The target is a DUF4279 domain-containing protein from Caryophanon tenue.

Target sequence: MAQTTLYAYLQFRGNDDFPLEVVTERLGIEPTTTWKVGDRVREIMPLERFYTSWEYKVAKRETRYVEDVLQPIYDLFSTKATMICALKEELQMDVHIALVMEVEQGDMPGFEVTAAYSQFLSSIGASLDVDMYIYPFEEREMDA

Starting nanobody, numbered sequentially along the chain: EVQLVESGGGLVQAGGSLRLSCVASGIGARLNYAAWYRQPPGNERDWVATIDGRYTKYADSVKGRFTVSRDNAKNTLYLQMNSLEPEDTATYYCWDYDNDIWGQGTLVTVSS

The two are predicted to dock like this:
Amino acid sequence: MAQTTLYAYLQFRGNDDFPLEVVTERLGIEPTTTWKVGDRVREIMPLERFYTSWEYKVAKRETRYVEDVLQPIYDLFSTKATMICALKEELQMDVHIALVMEVEQGDMPGFEVTAAYSQFLSSIGASLDVDMYIYPFEEREMDA
Amino acid sequence: EVQLVESGGGLVQAGGSLRLSCVASGIGARLNYAAWYRQPPGNERDWVATIDGRYTKYADSVKGRFTVSRDNAKNTLYLQMNSLEPEDTATYYCWDYDNDIWGQGTLVTVSS
């Protein structure tokens, strides 16, 4: 039986080809994924990335507790707020945090934005984007 | 296995509107990074619009007339097509990045 899973990521995004290595060096944090505007998405598809991205993703976990995927982002980035604000200005990029919920069997996560997390988001000028994918219940075979 | 099914195509007069749906099904199905393409009769498949999380981009030929949107609770991608022109006649396909799959397509015919 499939279980509800969560993941989260912090993303810096810019419309221009900003220097991804500067973000890594200044923060001292390795991204999990990067791309540049114009990068091909697939070899056989004429589709290119339309923005440059530096992303740190907390891998998908079987959990209903949003803090399991949000806390690691807070732990890494909350002490970097001054540097993040400087980078946003220097490199003309935005930052947001995304929380993705893949809900199985109606097992909905509770969700609270703590005062500390709210202050963190504000300190870096980041939005929190919550994506919920609510999957149908698994079928049960029923005698007719 | 993830499958995509398009629907909502049909015959419409120029100036009319249609809304296409692309429903994703299967374990792990979601349409976070997805696109609409179209194939006019006798022509190659052309890109129409992309949605990547909350960000969208449109081909110049459809800007201002078409809108892509998503209902994650229903695992459905929409293409709202307004002010339809005969040149919009095509089979419309949805494509999902995560699974690199296409739907079977839905035919849109715009009559003059």
């Amino acid at each position: 039986m499939a279980q509800t899973t969560l993941y989260a990521y912090l993303q810096f995004r810019g419309n221009d080809d900003f220097p991804l290595e500067v973000v890594t060096e200044r923060l001292g944090i390795e991204p999990t994924t990067t791309w540049k505007v114009g990068d091909r998405v697939r070899e056989i598809m004429p589709l290119e990335r339309f923005y440059t991205s530096w992303e740190y993703k907390v891998a998908k976990r079987e959990t209903r507790y949003v803090e399991d995927v949000l806390q690691p982002i807070y732990d890494l980035f909350s002490t970097k707020a001054t540097m993040i604000c400087a980078l946003k200005e220097e490199l003309q990029m935005d930052v947001h945090i995304a929380l993705v919920m893949e809900v199985e069997q109606g097992d909905m996560p509770g969700f609270e934005v703590t005062a500390a997390y709210s202050q963190f988001l504000s300190s870096i000028g980041a939005s929190l984007d919550v994506d919920m994918y609510i999957y149908p219940f698994e079928e049960r075979e029923m005698d007719a | 296995e993830v499958q995509l099914v398009e629907s909502g195509g049909g015959l419409v007069q120029a100036g009319g509107s249609l809304r296409l749906s692309c429903v994703a099904s299967g374990i792990g199905a979601r349409l976070n990074y997805a696109a609409w393409y179209r194939q006019p009769p006798g022509n190659e498949r052309d890109w129409v619009a992309t949605i990547d999380g909350r960000y969208t981009k449109y081909a110049d030929s459809v800007k201002g007339r078409f809108t892509v949107s998503r209902d994650n609770a229903k695992n459905t991608l929409y293409l709202q097509m307004n002010s339809l022109e005969p040149e919009d006649t095509a089979t419309y396909y949805c494509w999902d990045y995560d699974n690199d799959i296409w739907g079977q397509g839905t035919l849109v015919t715009v009559s003059s």

All structures and outcomes here were computed, and none was measured in an experiment.

## Mutant 1: D52→V

In the starting design, the first parent, D52 in CDR2 lay against the target's F50 and Y51 and hydrogen-bonded to Y51. The mutant ranked lower, and the model could not place it reliably. Valine cannot form side-chain hydrogen bonds, so this position probably needs more than nonpolar contact.

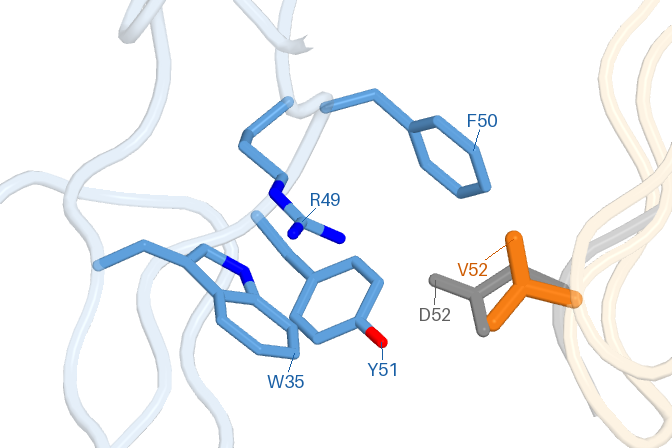
D52→V laid onto the parent's pose near target W35, R49, F50 and Y51, with the old side chain gray, the new one orange and target residues blue. Throughout, dashed lines are the polar contacts of just the one model drawn; the text counts only contacts that most of the models share.

## Mutant 2: A29→R + Y55→F + D100→S

The backbone of A29 in CDR1 hydrogen-bonded to target Y135. Y55 in CDR2 touched target R13 and F50, hydrogen-bonding to R13, while D100 in CDR3 rested against target R42. Predicted affinity was lower. With no dependable binding mode, the loss could not be traced to one substitution.

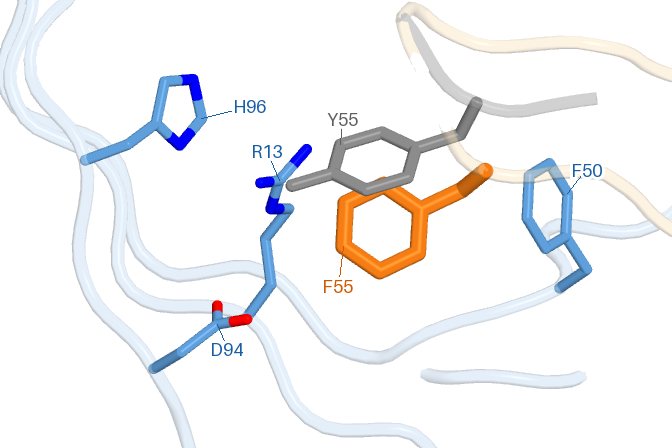
Y55→F near target R13, F50, D94 and H96.

## Mutant 3: R30→S

R30 in CDR1 contacted target Y7 and Y133, with a hydrogen bond to Y7 and a salt bridge to target E102. The serine mutant was expected to be a weaker binder, and its placement was uncertain. Serine is short and uncharged, so it likely could neither reach along the rings nor pair with the glutamate.

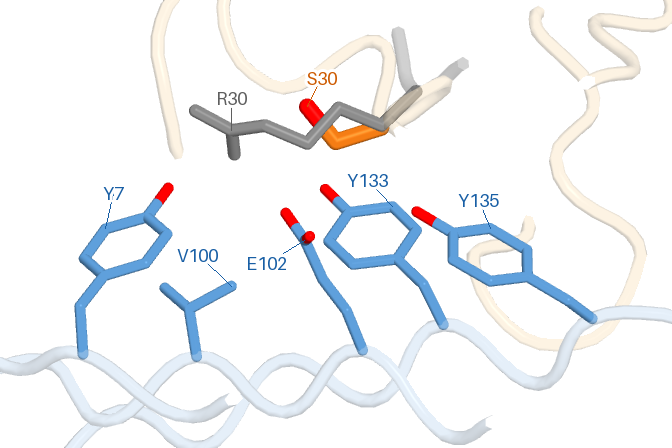
R30→S near target Y7, E102, Y133 and Y135.

## Mutant 4: T50→N + R54→Y

Within CDR2, T50 leaned on target F50 and R54 hydrogen-bonded to target S127. The calculation disfavored the pair and gave no clear docking arrangement. Asparagine may suit an aromatic neighbor less well than methyl-bearing threonine, though the loss of arginine could equally have been responsible.

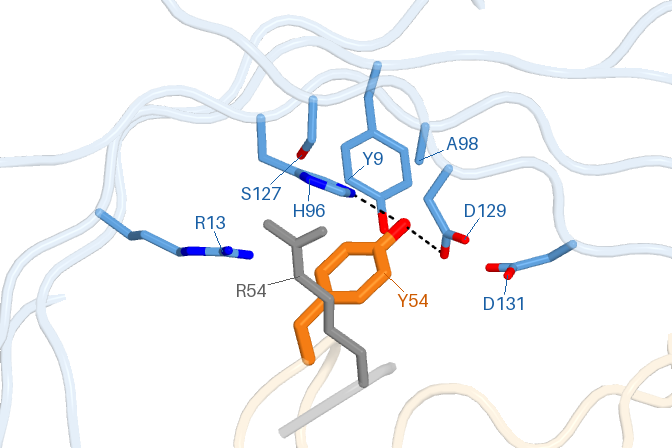
R54→Y near target H96, S127, D129 and D131.

## Mutant 5: R54→T + K57→M

R54 had its hydrogen bond to target S127, and K57, also in CDR2, lay against target F50. These substitutions were expected to reduce affinity. Both removed a positive charge, but the modelled complex was too uncertain to show whether that mattered.

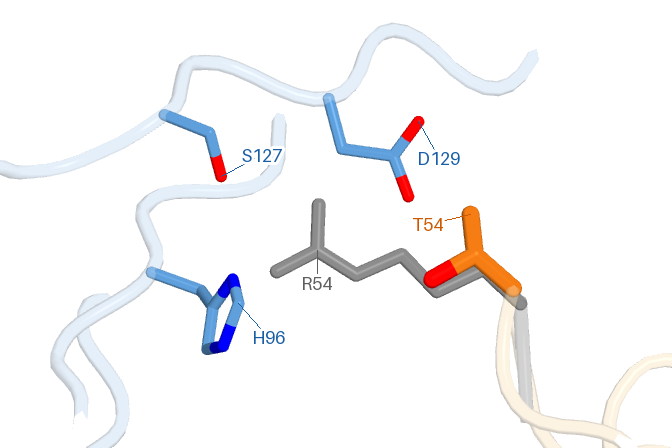
R54→T near target H96, S127 and D129.

## Mutant 6: T50→F + Y55→Q

Both original residues touched target F50, and Y55 also hydrogen-bonded to target R13. This mutant ranked below the parent, without a trustworthy pose. A new ring at binder position 50 might have crowded the site, although its effect was not separable from the glutamine's.

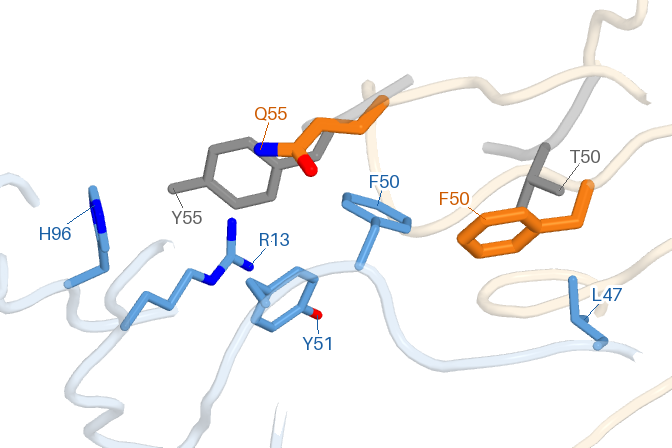
T50→F + Y55→Q near target R13, L47, F50 and Y51.

## Mutant 7: K57→R

This substitution kept the positive charge of the lysine resting on target F50. Predicted affinity fell, and no reliable pose emerged. Charge alone was apparently insufficient; arginine's broader tip may fit less well.

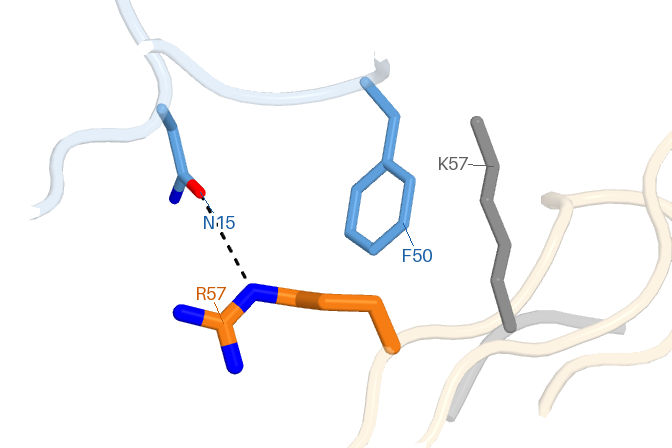
K57→R near target N15 and F50.

## Mutant 8: R54→Y + Y97→R + D98→Q

R54 hydrogen-bonded to target S127. In CDR3, Y97 lay against target V41 and R42, with a backbone hydrogen bond to R42, which D98 only grazed. The combination was disfavored by the calculation. Its binding mode was unresolved, leaving the cause open.

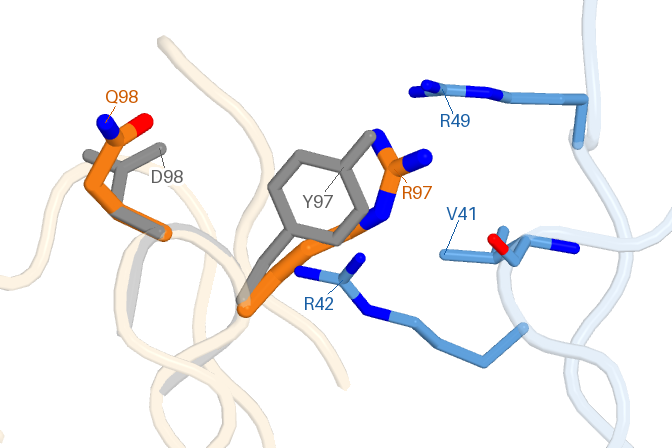
Y97→R + D98→Q laid onto the parent's pose near target V41, R42 and R49.

## Mutant 9: G28→S + D52→T + Y55→F

G28 in CDR1 brushed target E102 and Y135, while D52 and Y55 hydrogen-bonded to target Y51 and R13, respectively. A weaker binder was predicted, with no well-defined placement. Losing the aspartate was a plausible contributor, given mutant 1, but was not isolated here.

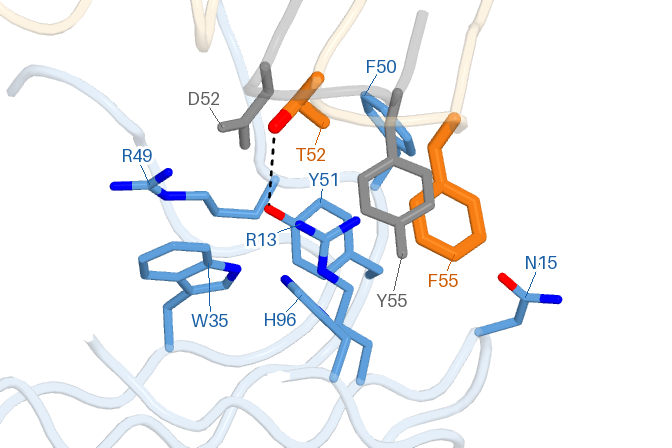
D52→T + Y55→F near target R13, R49, F50 and Y51.

## Mutant 10: L31→G + R54→E + Y97→W

L31 in CDR1 made slight contact with target Y133, R54 bonded to target S127, and Y97 sat against target V41 and R42. The mutant ranked lower and could not be docked with confidence. Glutamate at binder position 54 may have been repelled by nearby target D129, though either of the other substitutions could have contributed.

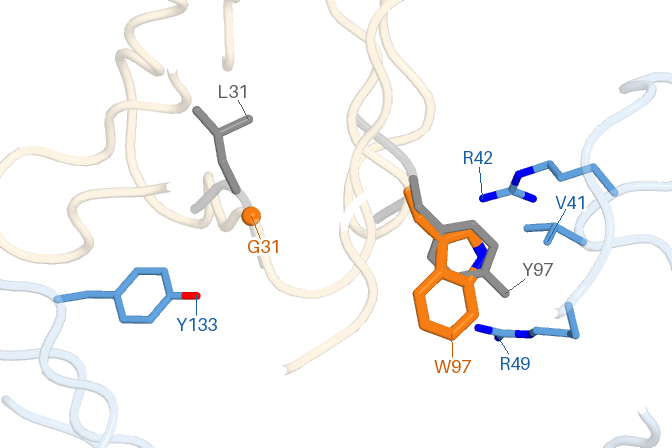
L31→G + Y97→W near target V41, R42, R49 and Y133.

## Mutant 11: G53→R

G53 in CDR2 had no consistent contact with the target. Arginine was expected to enhance affinity, and this mutant became the parent.

R53 reached the target's strands, lying against Y9 and forming a salt bridge with E55. Binder D52 also gained a salt bridge to target R49, and binder Y55 met target Y51. The long, positive side chain probably helped by engaging an aromatic and acidic patch beyond glycine's reach.

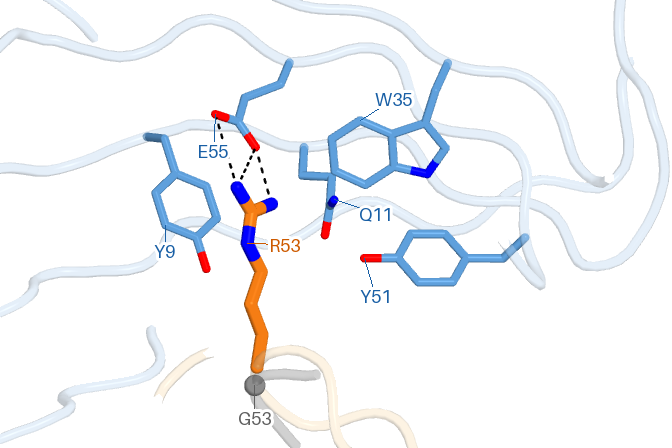
G53→R near target Y9, Q11, W35, Y51 and E55.

## Mutant 12: K57→M + Y97→D

K57 rested on target F50, and Y97 on target V41 and R42. Predicted affinity was far lower than the new parent's, and the pose was unreliable. The mutant gave up the lysine's charge, and short aspartate seemed a poor partner for the valine, but neither explanation could be confirmed.

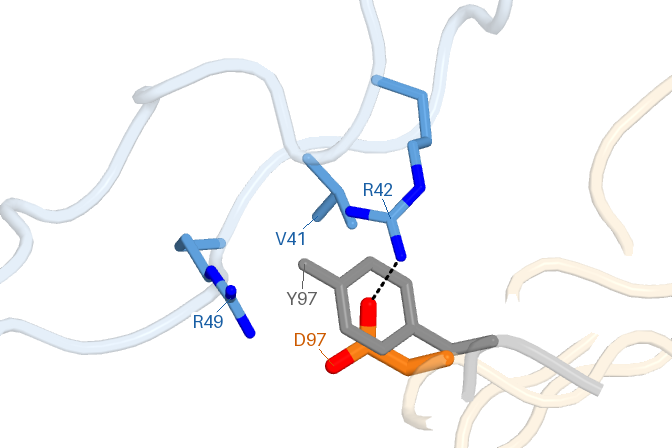
Y97→D near target V41, R42 and R49.

## Mutant 13: G28→R + T50→V + Y97→R

G28 skimmed target Y135, T50 touched target F50, and Y97 contacted target V41 and R42. The calculation favored this combination, and all three substitutions were carried forward.

R28 lay along target Y135 and formed a salt bridge with target E104. V50 touched both L47 and F50 of the target, a nonpolar surface suited to valine. R97 kept contact with target V41, but lost the hydrogen bond to R42 and came near the like charge of R49. Target M45 gained contacts with binder framework residues Y37 and R45 while losing one with W95. The additions at positions 28 and 50 may have outweighed any cost at 97.

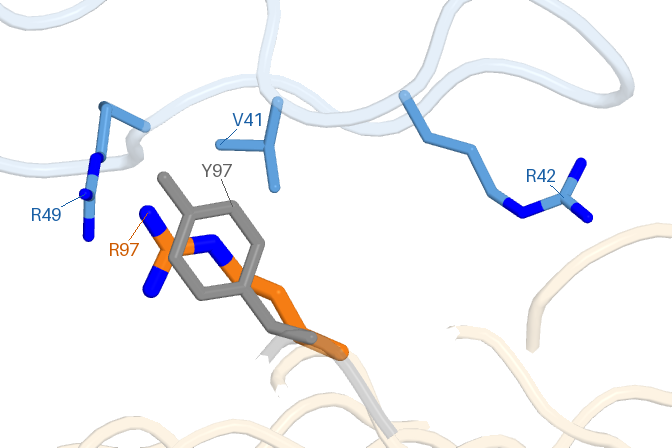
Y97→R near target V41, R42 and R49.

## Mutant 14: R30→Y + A35→R + D100→E

R30 engaged target Y7, E102, Y133 and Y135. A35 in CDR1 scarcely reached target L47, and D100 formed a salt bridge with target R42. The mutant was expected to be a much weaker binder.

The nanobody adopted a different pose, in which Y30 had no lasting contact. R35 hydrogen-bonded to the backbone of target E48, and E100 kept the salt bridge. Losing R30 was a likely factor, as in mutant 3, although the bulk of R35 could also have shifted the binder.

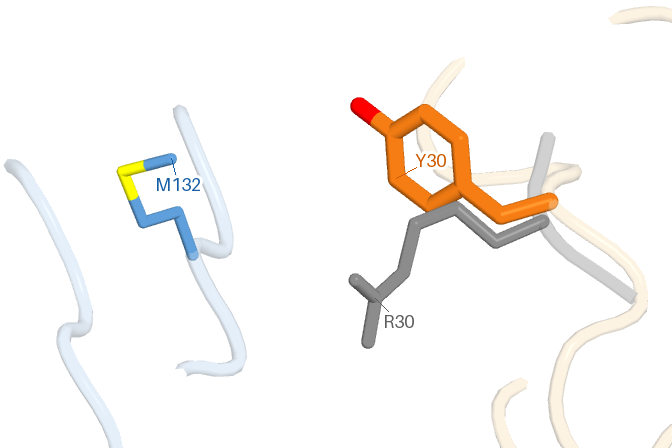
R30→Y near target M132, with the parent laid onto the mutant's pose.

## Mutant 15: R28→A + N32→Q

R28 paired with target E104 and lay along Y135, while N32 in CDR1 only brushed target Y133. This mutant ranked lower than its parent.

A28 lost the salt bridge and retained just a glancing contact with Y135. Q32 gained a hydrogen bond to target Y7, but binder R30 lost touch with Y135, and the contacts around target M45 rearranged. The result was consistent with a useful role for R28, without isolating it.

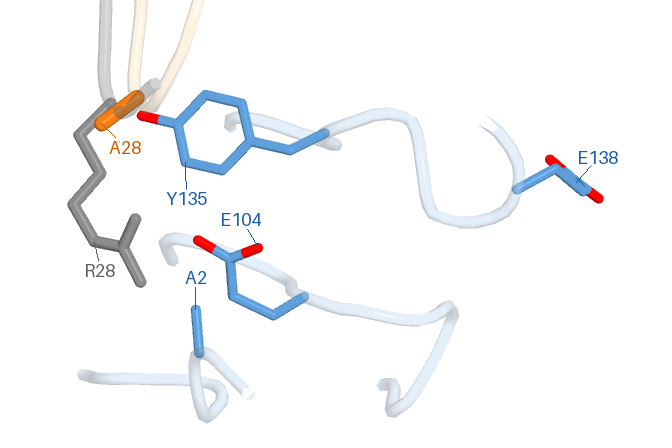
R28→A near target A2, E104, Y135 and E138.

## Mutant 16: Y33→F + Y55→K

Y33 in CDR1 touched target V41. Y55 contacted target R13, F50, Y51 and H96, hydrogen-bonding to H96. Predicted affinity was higher, and both substitutions were kept.

F33 touched target L47 as well as V41, so dropping the hydroxyl may have suited this nonpolar patch. K55 still lay against target R13, F50 and Y51, but lost H96 and brought a positive charge close to R13. Those contacts did not explain a gain from lysine, and neither substitution was tested alone.

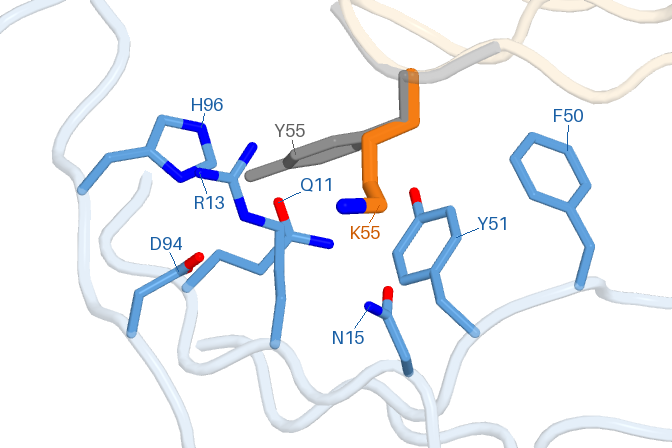
Y55→K near target R13, F50, Y51, D94 and H96.

## What this target wants from a binder

Mutant 16 was the best design overall, ranking far above the start with a confidently predicted interface. It carried G28→R + Y33→F + T50→V + G53→R + Y55→K + Y97→R.

Final sequence: EVQLVESGGGLVQAGGSLRLSCVASGIRARLNFAAWYRQPPGNERDWVAVIDRRKTKYADSVKGRFTVSRDNAKNTLYLQMNSLEPEDTATYYCWDRDNDIWGQGTLVTVSS

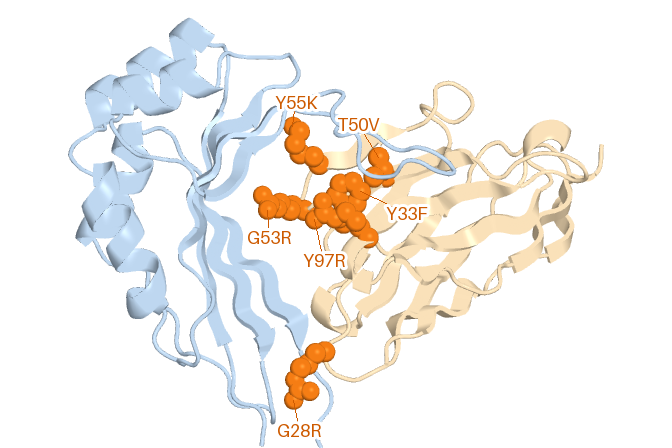
The final complex, with the target pale blue, the binder pale orange and side chains that differ from the start as orange spheres.

The predictions favored long, positive side chains where the target offered acids, often beside tyrosines. In the final model, binder R28 paired with target E104 and E138, R30 with E102, R53 with E55, and R54 with D129. Single substitutions gave the clearest support to R30 and R53. Where the target was positive, binder aspartates supplied the partner: D52 for R49, and D100 for R42.

The target loop bearing V41, M45, L47 and F50 appeared to favor nonpolar contact. Binder F33, V50 and W95 provided it, along with framework Y37, W47 and W102.

The calculations argued against serine at binder position 30, valine at 52 and arginine at 57. Every mutant that replaced R54 also ranked lower, though always with other substitutions present. K55 and R97 sat near like charges and succeeded only in combinations, so the predictions gave little reason to copy either on its own.